The target was a polymerase beta nucleotidyltransferase domain-containing protein, possibly a single domain of it: MVQIEKQDLLILRSILGKYPYKFYAYGSRIKGNAKKFSDLDLCIMDDINYEVLLKIREALDESDISIHIDIKRWNIDMNEDFRSLIKNDLILFH

The starting binder was a nanobody (VHH) of 126 residues: QVQLVESGGGLVQAGGSLRLSCAASGNIDDALYWGWYRQTPGSQRELVATILAEDADSAGNTNYVDSVKGRFTISGDNAKNTVYLQMSSLKPEDTAVYYCNLLLYEEELNAVEQYWGQGTQVTVSS

This is the structural model for those sequences.
Amino acid sequence: MVQIEKQDLLILRSILGKYPYKFYAYGSRIKGNAKKFSDLDLCIMDDINYEVLLKIREALDESDISIHIDIKRWNIDMNEDFRSLIKNDLILFH
Amino acid sequence: QVQLVESGGGLVQAGGSLRLSCAASGNIDDALYWGWYRQTPGSQRELVATILAEDADSAGNTNYVDSVKGRFTISGDNAKNTVYLQMSSLKPEDTAVYYCNLLLYEEELNAVEQYWGQGTQVTVSS
């Protein structure tokens, strides 16, 4: 359902697991047709301090993860039309 | 292939209790998370509770939707490949079909797979 290499999954879980937020997957990797290096798209519905979001992004950038992780805030970074299109396809990832 | 089977639903009066169970068949050694979701007609499936699979025996690393905190408890028994939802102080608003969910890493697919049960009805009468 979410296409990801095991090494990348382990790194991602170790970083995200330090935080109390729920991360939902969407986009090409949940449809089973992701290209090897396409982004993993995540969104957070919880309220998150922007400084904390930047720390999460920095930790991912400094890690050995082989793909780019895109993290958006559901209510701030995503428009209503897009949210309506994907809300039934979200997968709680972490 | 993994299959999930829920049990324990039924009709109960407000203020009552139920315990839901969900047993997995197949190999779940790489399980990541168990979850319980619920759905009422005309609404989307709502997350109710999650538990980290490796901590299921110790009831650690749980999360709950605010409306059930203090009333519902998720737990598991890894020897039985089973997750539970203990529901107490039930309200009519808790009436829904409850679904078990398992996130499992499938190494041959390089993917996290999601498995669902068929659902069990919980009805809370006033």

The site took in the target's N-terminal loop from Met1, helical residues Lys6, Leu9, Arg13 and Asn88, loop residue Lys22, and the C-terminal strand carrying Leu92, Phe93 and His94. The binder's CDR3 ran along the N-terminus, pairing backbone to backbone with the target's Val2 and Ile4, and also reached Lys6, Leu9 and Phe93. CDR1 met Arg13 and His94, while the framework touched Lys22, Asn88 and Leu92.

Nothing was measured in the lab: every structure and every effect described here was computed. Residues are numbered sequentially along each chain, without an antibody numbering scheme. Each step made replacements in the best binder so far, the incumbent, and was compared with it.

Following L52D, the binder was predicted to bind the target about as strongly as before. Leu52, in CDR2, only grazed the target's Arg13. Aspartate might have paired with that positive charge, but it made no closer contact, perhaps because its side chain is short. The binder's Tyr33 picked up a hydrogen bond to the target's His94 without evident benefit, and the starting design remained the incumbent.

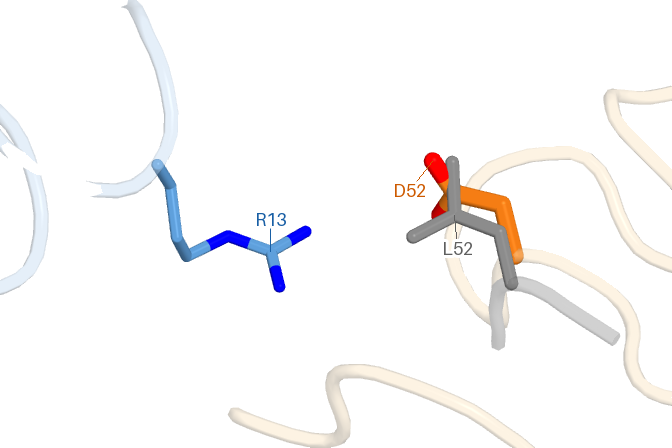
L52D beside the target's Arg13, with the old side chain in gray, the new one in orange and target residues in blue. In every panel, a dashed line is a polar contact in that particular model; a bond that most other predictions lack is treated as absent in the text.

Under Y33L, predicted affinity for the target went up. Tyr33, in CDR1, had rested against the target's His94, whereas leucine packed on Leu92 in the same strand. Next door, the binder's Leu32 gained a backbone hydrogen bond to the target's Arg13. A smaller aliphatic side chain probably suited the greasy surface of Leu92 and let the loop settle. This variant became the incumbent.

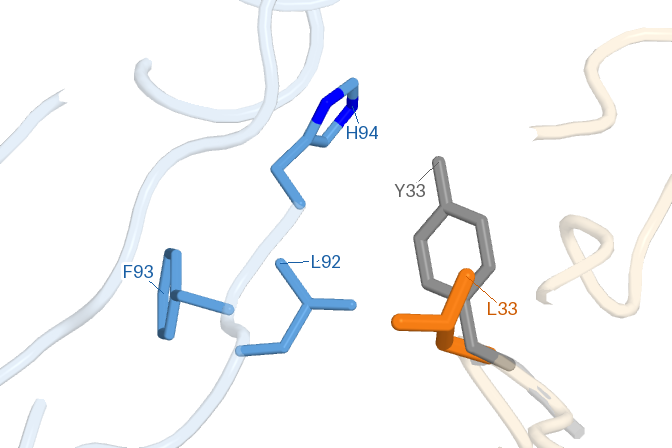
Y33L with the target's Leu92, Phe93 and His94.

The L32G+L109A pair reduced modelled affinity. Leu32 had packed on the target's Leu9 and Arg13 as well as making its backbone hydrogen bond, but glycine hardly reached Arg13. In CDR3, Leu109 had only brushed the target's Met1, and alanine had no lasting contact.

The surrounding binder residues rearranged: Asp29 took over Asp30's salt bridge to the target's Lys6, Ala31 and Leu52 engaged Arg13, and Leu103 came away from Phe93. Losing the Leu32 side chain was the likelier cause of the drop, though neither replacement was tried alone. Neither was kept.

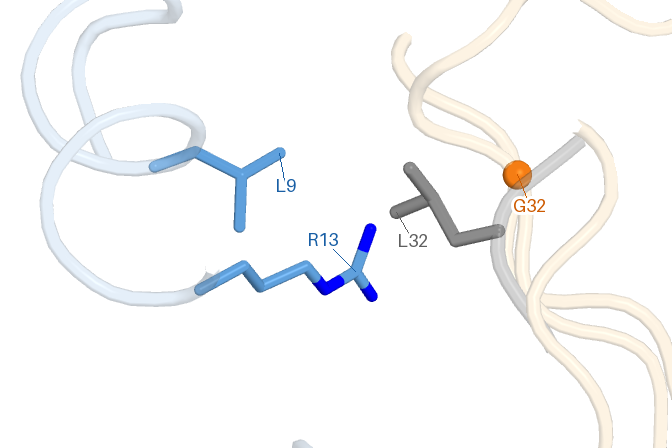
L32G with the target's Leu9 and Arg13.

If L103F were tested, it would be expected to come out far behind the incumbent. Leu103, in CDR3, had packed on the target's Phe93. With phenylalanine there, the complex could not be modelled reliably, so there were no new contacts to interpret. The wide, rigid ring may not have fitted against the strand, even though it preserved hydrophobicity. Leucine stayed.

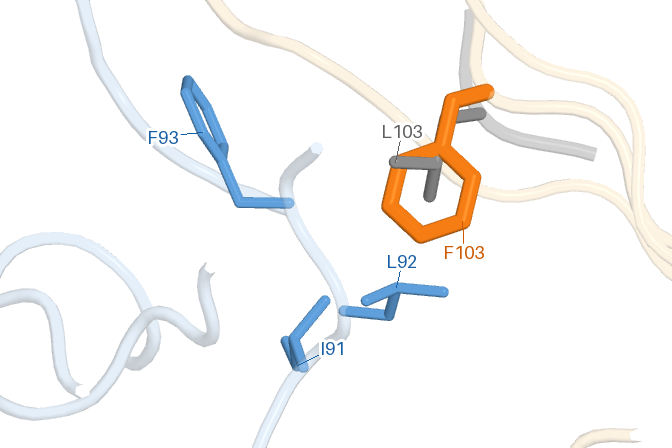
L103F with the target's Ile91, Leu92 and Phe93.

Variant V112I was predicted to preserve affinity. Val112, in CDR3, paired its backbone with the target's Val2 and packed on Leu9. Isoleucine kept both interactions and extended its packing to Val2, Ile4 and Phe93, while the binder's Ala111 lost touch with the target's Gln3. This hydrophobic patch appeared to have room for an extra methyl group, but filling it brought no clear gain, and the incumbent stood.

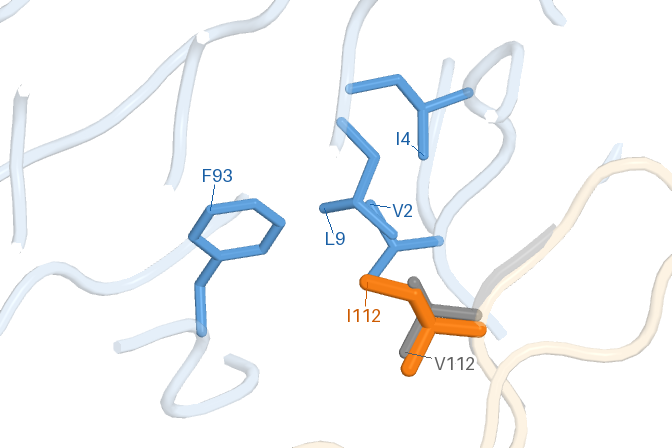
V112I among the target's Val2, Ile4, Leu9 and Phe93.

With L33F+Y105F+E107A, computed affinity was sharply lowered relative to the incumbent. Leu33 had packed on the target's Leu92. In CDR3, Tyr105 had hydrogen-bonded to the backbone of the target's Ile4 and Lys6 and lain against Lys6 and Leu9, while Glu107 formed a salt bridge with Lys6.

No dependable placement emerged for the variant, and it was discarded. Removing the tyrosine hydroxyl and the glutamate charge plausibly stripped away the polar grip around Lys6, but the return of a ring at position 33 could also have contributed.

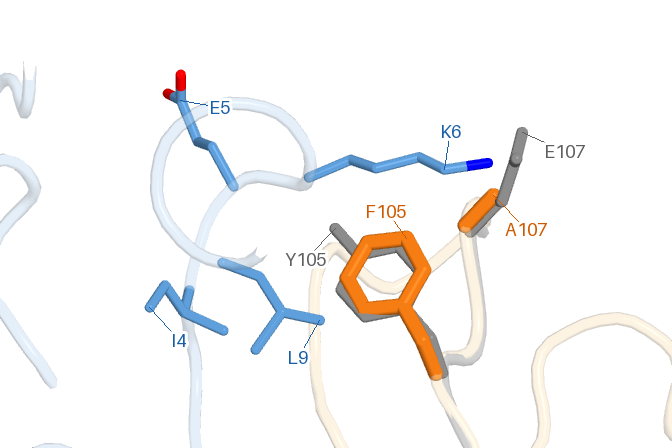
Y105F+E107A with the target's Ile4, Glu5, Lys6 and Leu9.

Following L52Q+A56L+V112I, the binder was predicted to bind more strongly. Gln52 formed a hydrogen bond to the target's Arg13, which leucine had scarcely met. Position 56, also in CDR2, had no persistent target contact as either alanine or leucine. Ile112 again spread over the target's Val2, Ile4, Leu9 and Phe93, and the contact between the binder's Ala111 and Gln3 again disappeared.

Since V112I alone had been neutral, the new hydrogen bond was an attractive explanation: glutamine reaches farther than the aspartate tried earlier. An indirect effect of Leu56, or cooperation among the replacements, could not be excluded. All three passed into the new incumbent.

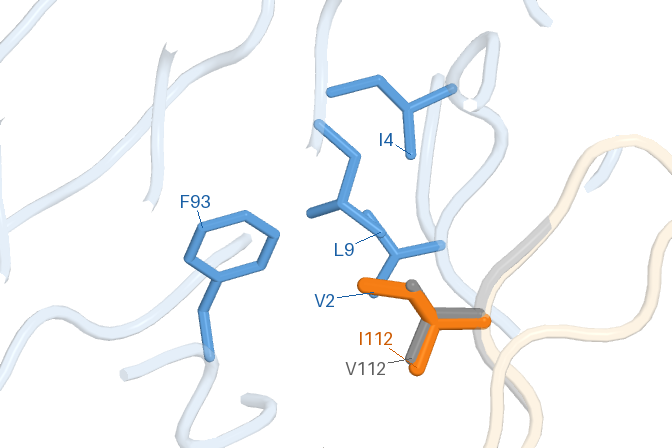
V112I, from the combined variant, with the target's Val2, Ile4, Leu9 and Phe93.

Under L33I, predicted affinity held steady. In this incumbent, Leu33 lay against both Leu92 and His94 of the target. Isoleucine retained only His94, and the binder's Thr50 took up packing on Leu92. The binder also lost the Leu32 backbone hydrogen bond to Arg13 and the Leu103 contact with Phe93. Either aliphatic isomer seemed acceptable here despite the reshuffling, and Leu33 was retained.

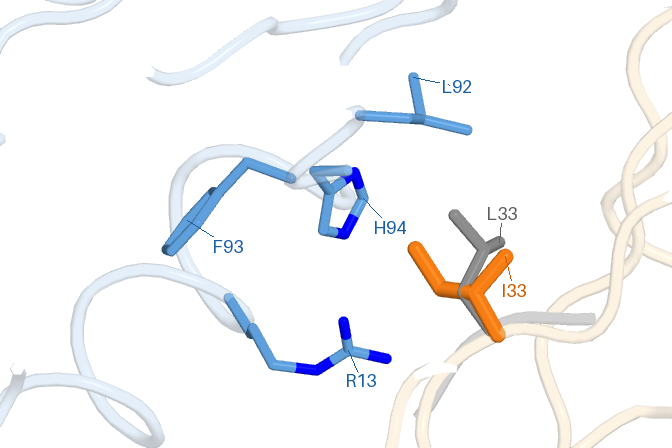
L33I with the target's Arg13, Leu92, Phe93 and His94.

The L32K+N110L+A111R combination greatly reduced modelled affinity. Leu32 had covered the target's Leu9 and Arg13. In CDR3, Asn110 had paired its backbone with the target's Ile4 and rested on Glu5, and Ala111 had packed on Met1.

The variant yielded no trustworthy complex and was dropped. Lysine would have brought a positive charge next to Arg13, and arginine might have crowded the N-terminal backbone pairing, but these possibilities were not separated from each other or from the effect of Leu110.

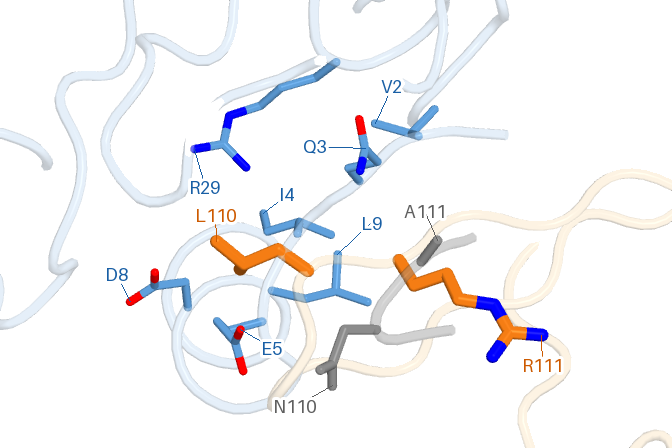
N110L+A111R, laid onto the earlier design's pose, near the target's Val2, Gln3, Ile4 and Glu5.

If N110V were tested, it would be expected to finish level with the incumbent. Valine reproduced both the backbone hydrogen bond to the target's Ile4 and the packing on Glu5. The position appeared to work mainly through its main chain, which would explain why the asparagine amide was dispensable. The replacement was not adopted.

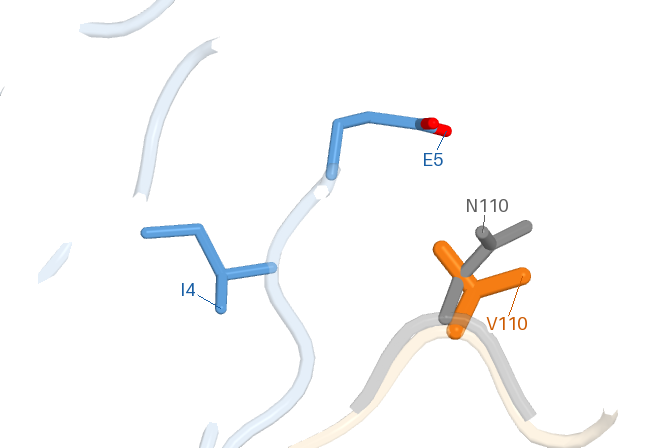
N110V with the target's Ile4 and Glu5.

Variant E113V was classed as affinity-preserving in the prediction. Glu113, in CDR3, had packed on the target's Met1, which the shorter valine only skimmed. The hydrogen bond from the binder's framework Gln44 to the target's Asn88 also vanished. Neither contact seemed to carry much weight, and the incumbent was unchanged.

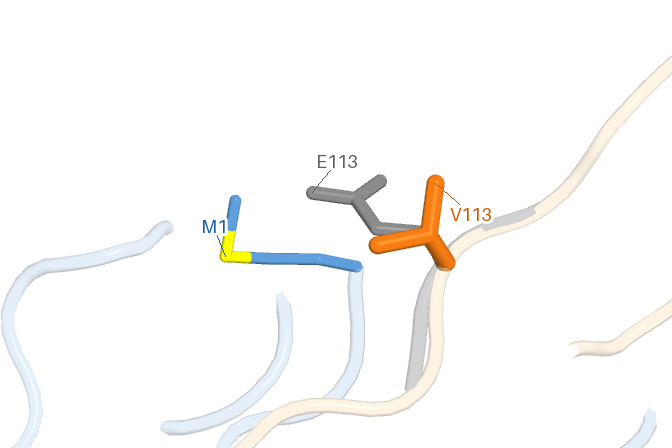
E113V beside the target's Met1.

With Y105E+E113L, computed affinity fell far below that of the incumbent, and the binder could not be placed with confidence. Glutamate at 105 offered a charge complementary to the target's Lys6, but removed the ring that lay on Lys6 and Leu9 and the hydroxyl able to donate a hydrogen bond to the target's backbone. Glu113 had touched only Met1 and had already given way harmlessly to valine. Suspicion therefore fell mainly on the loss of Tyr105, although Leu113 was never examined alone. Both replacements were rejected.

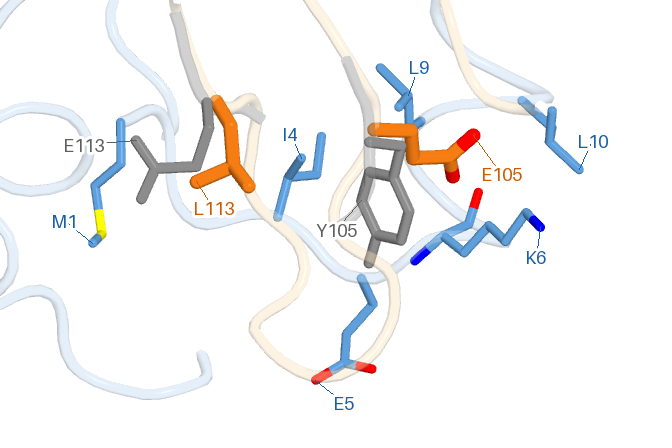
Y105E+E113L, laid onto the earlier design's pose, with the target's Met1, Ile4, Lys6 and Leu9.

Following L32A+L103M, the binder was predicted to bind much more weakly. Alanine removed most of the side chain that had packed on the target's Leu9 and Arg13, and methionine replaced the leucine lying on Phe93. No convincing bound arrangement resulted, so the pair was set aside. The result echoed the earlier setbacks involving Leu32, but this step alone could not divide the blame.

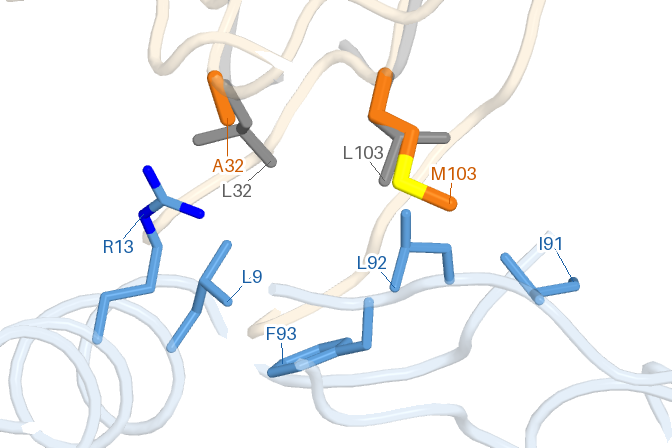
L32A+L103M, laid onto the earlier design's pose, with the target's Leu9, Arg13, Leu92 and Phe93.

Under L33I+L103M, predicted affinity went up. Ile33 packed on the target's Leu92 and His94, as leucine had, while Met103 packed on Leu92 in place of the old contact with Phe93. The binder's Leu47 left Leu92, and the Leu32 backbone hydrogen bond to Arg13 was lost.

L33I alone had been neutral, so the gain pointed to Met103 or to the two replacements together. Flexible methionine may have adapted to the strand where phenylalanine could not. Its acceptance here also made L32A the likelier culprit in the preceding step. This variant became the incumbent.

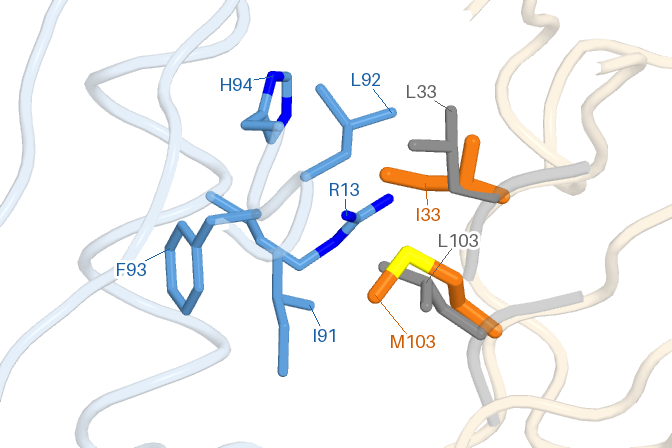
L33I+L103M with the target's Arg13, Leu92, Phe93 and His94.

The I112L replacement reduced modelled affinity. Leucine kept the backbone pairing with the target's Val2 and the packing on Val2, Leu9 and Phe93, but lost Ile4. The binder's Met103 also came off Leu92. Shape seemed to matter more than size: valine and isoleucine both branch at the beta carbon, which favors an extended backbone, whereas leucine branches farther out. Ile112 stayed.

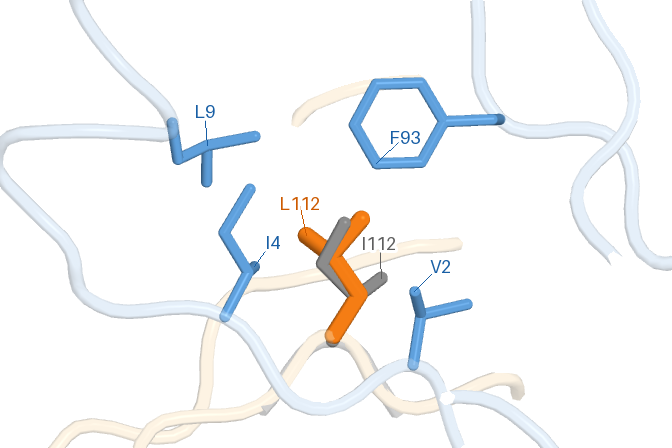
I112L among the target's Val2, Ile4, Leu9 and Phe93.

If T50W+Q52Y+E113M were tested, it would be expected to fall far behind the incumbent. In CDR2, Thr50 had packed on the target's Leu92, and tryptophan spread across Lys22, Leu92 and His94. Tyr52 gave up glutamine's hydrogen bond to Arg13 to pack on and hydrogen-bond with His94. Met113 stayed on Met1, and the binder's Glu54 gained a salt bridge to Arg13.

Meanwhile, packing was lost between the binder's Ile33 and the target's His94, between Asn63 and Lys22, and between Glu107 and Lys6. The large rings may have displaced better-fitting neighbors, though the contacts did not fully explain so steep a drop. None of the replacements was kept.

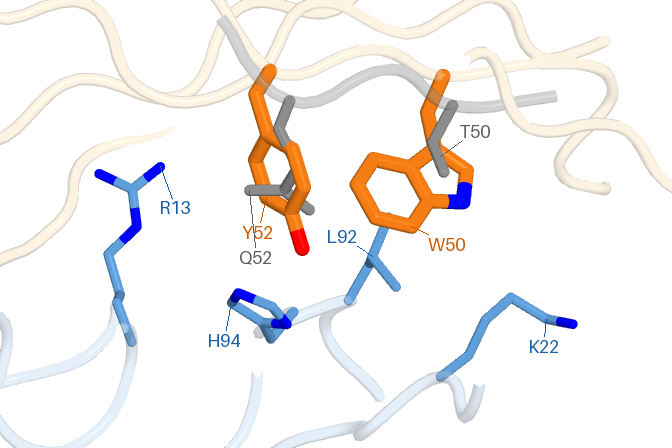
T50W+Q52Y with the target's Arg13, Lys22, Leu92 and His94.

The best design overall was the incumbent established by L33I+L103M, which differed from the start by Y33I+L52Q+A56L+L103M+V112I. Its predicted binding was far better than that of the starting binder, with moderate confidence in the modelled interface.

Its sequence was: QVQLVESGGGLVQAGGSLRLSCAASGNIDDALIWGWYRQTPGSQRELVATIQAEDLDSAGNTNYVDSVKGRFTISGDNAKNTVYLQMSSLKPEDTAVYYCNLMLYEEELNAIEQYWGQGTQVTVSS

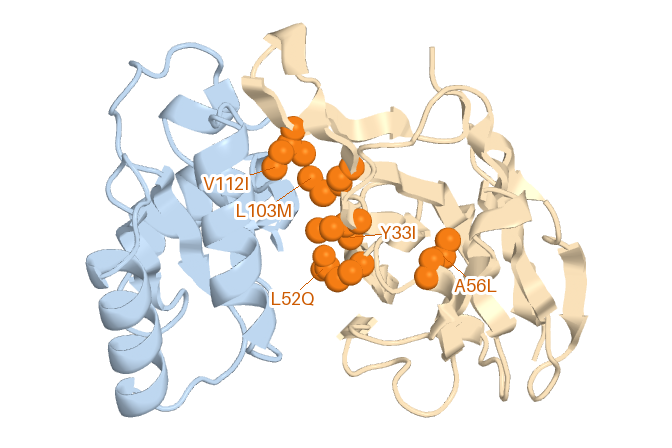
The whole final complex, with the target in pale blue, the binder in pale orange and side chains that differ from the start as orange spheres.

For this target, the predictions favored a CDR3 paired with the N-terminal backbone through binder positions 110 and 112. Position 112 did best with beta-branched isoleucine or valine against the hydrophobic patch around the target's Leu9, while 110 and 113 each tolerated valine. Around the target's Lys6, they favored keeping the binder's Tyr105 and acidic Glu107, and beside Leu9 and Arg13, keeping Leu32, although these were only ever replaced in combinations.

Against the target's Leu92 to His94 strand, the preferred side chains were non-aromatic and hydrophobic: leucine or isoleucine at binder position 33, and methionine at 103 alongside Ile33. Glutamine at 52 offered a plausible partner for the target's Arg13. The predictions argued against phenylalanine at 103 and leucine at 112 and, less directly, against large rings at 33, 50 and 52, shrinking or charging position 32, or giving up Tyr105.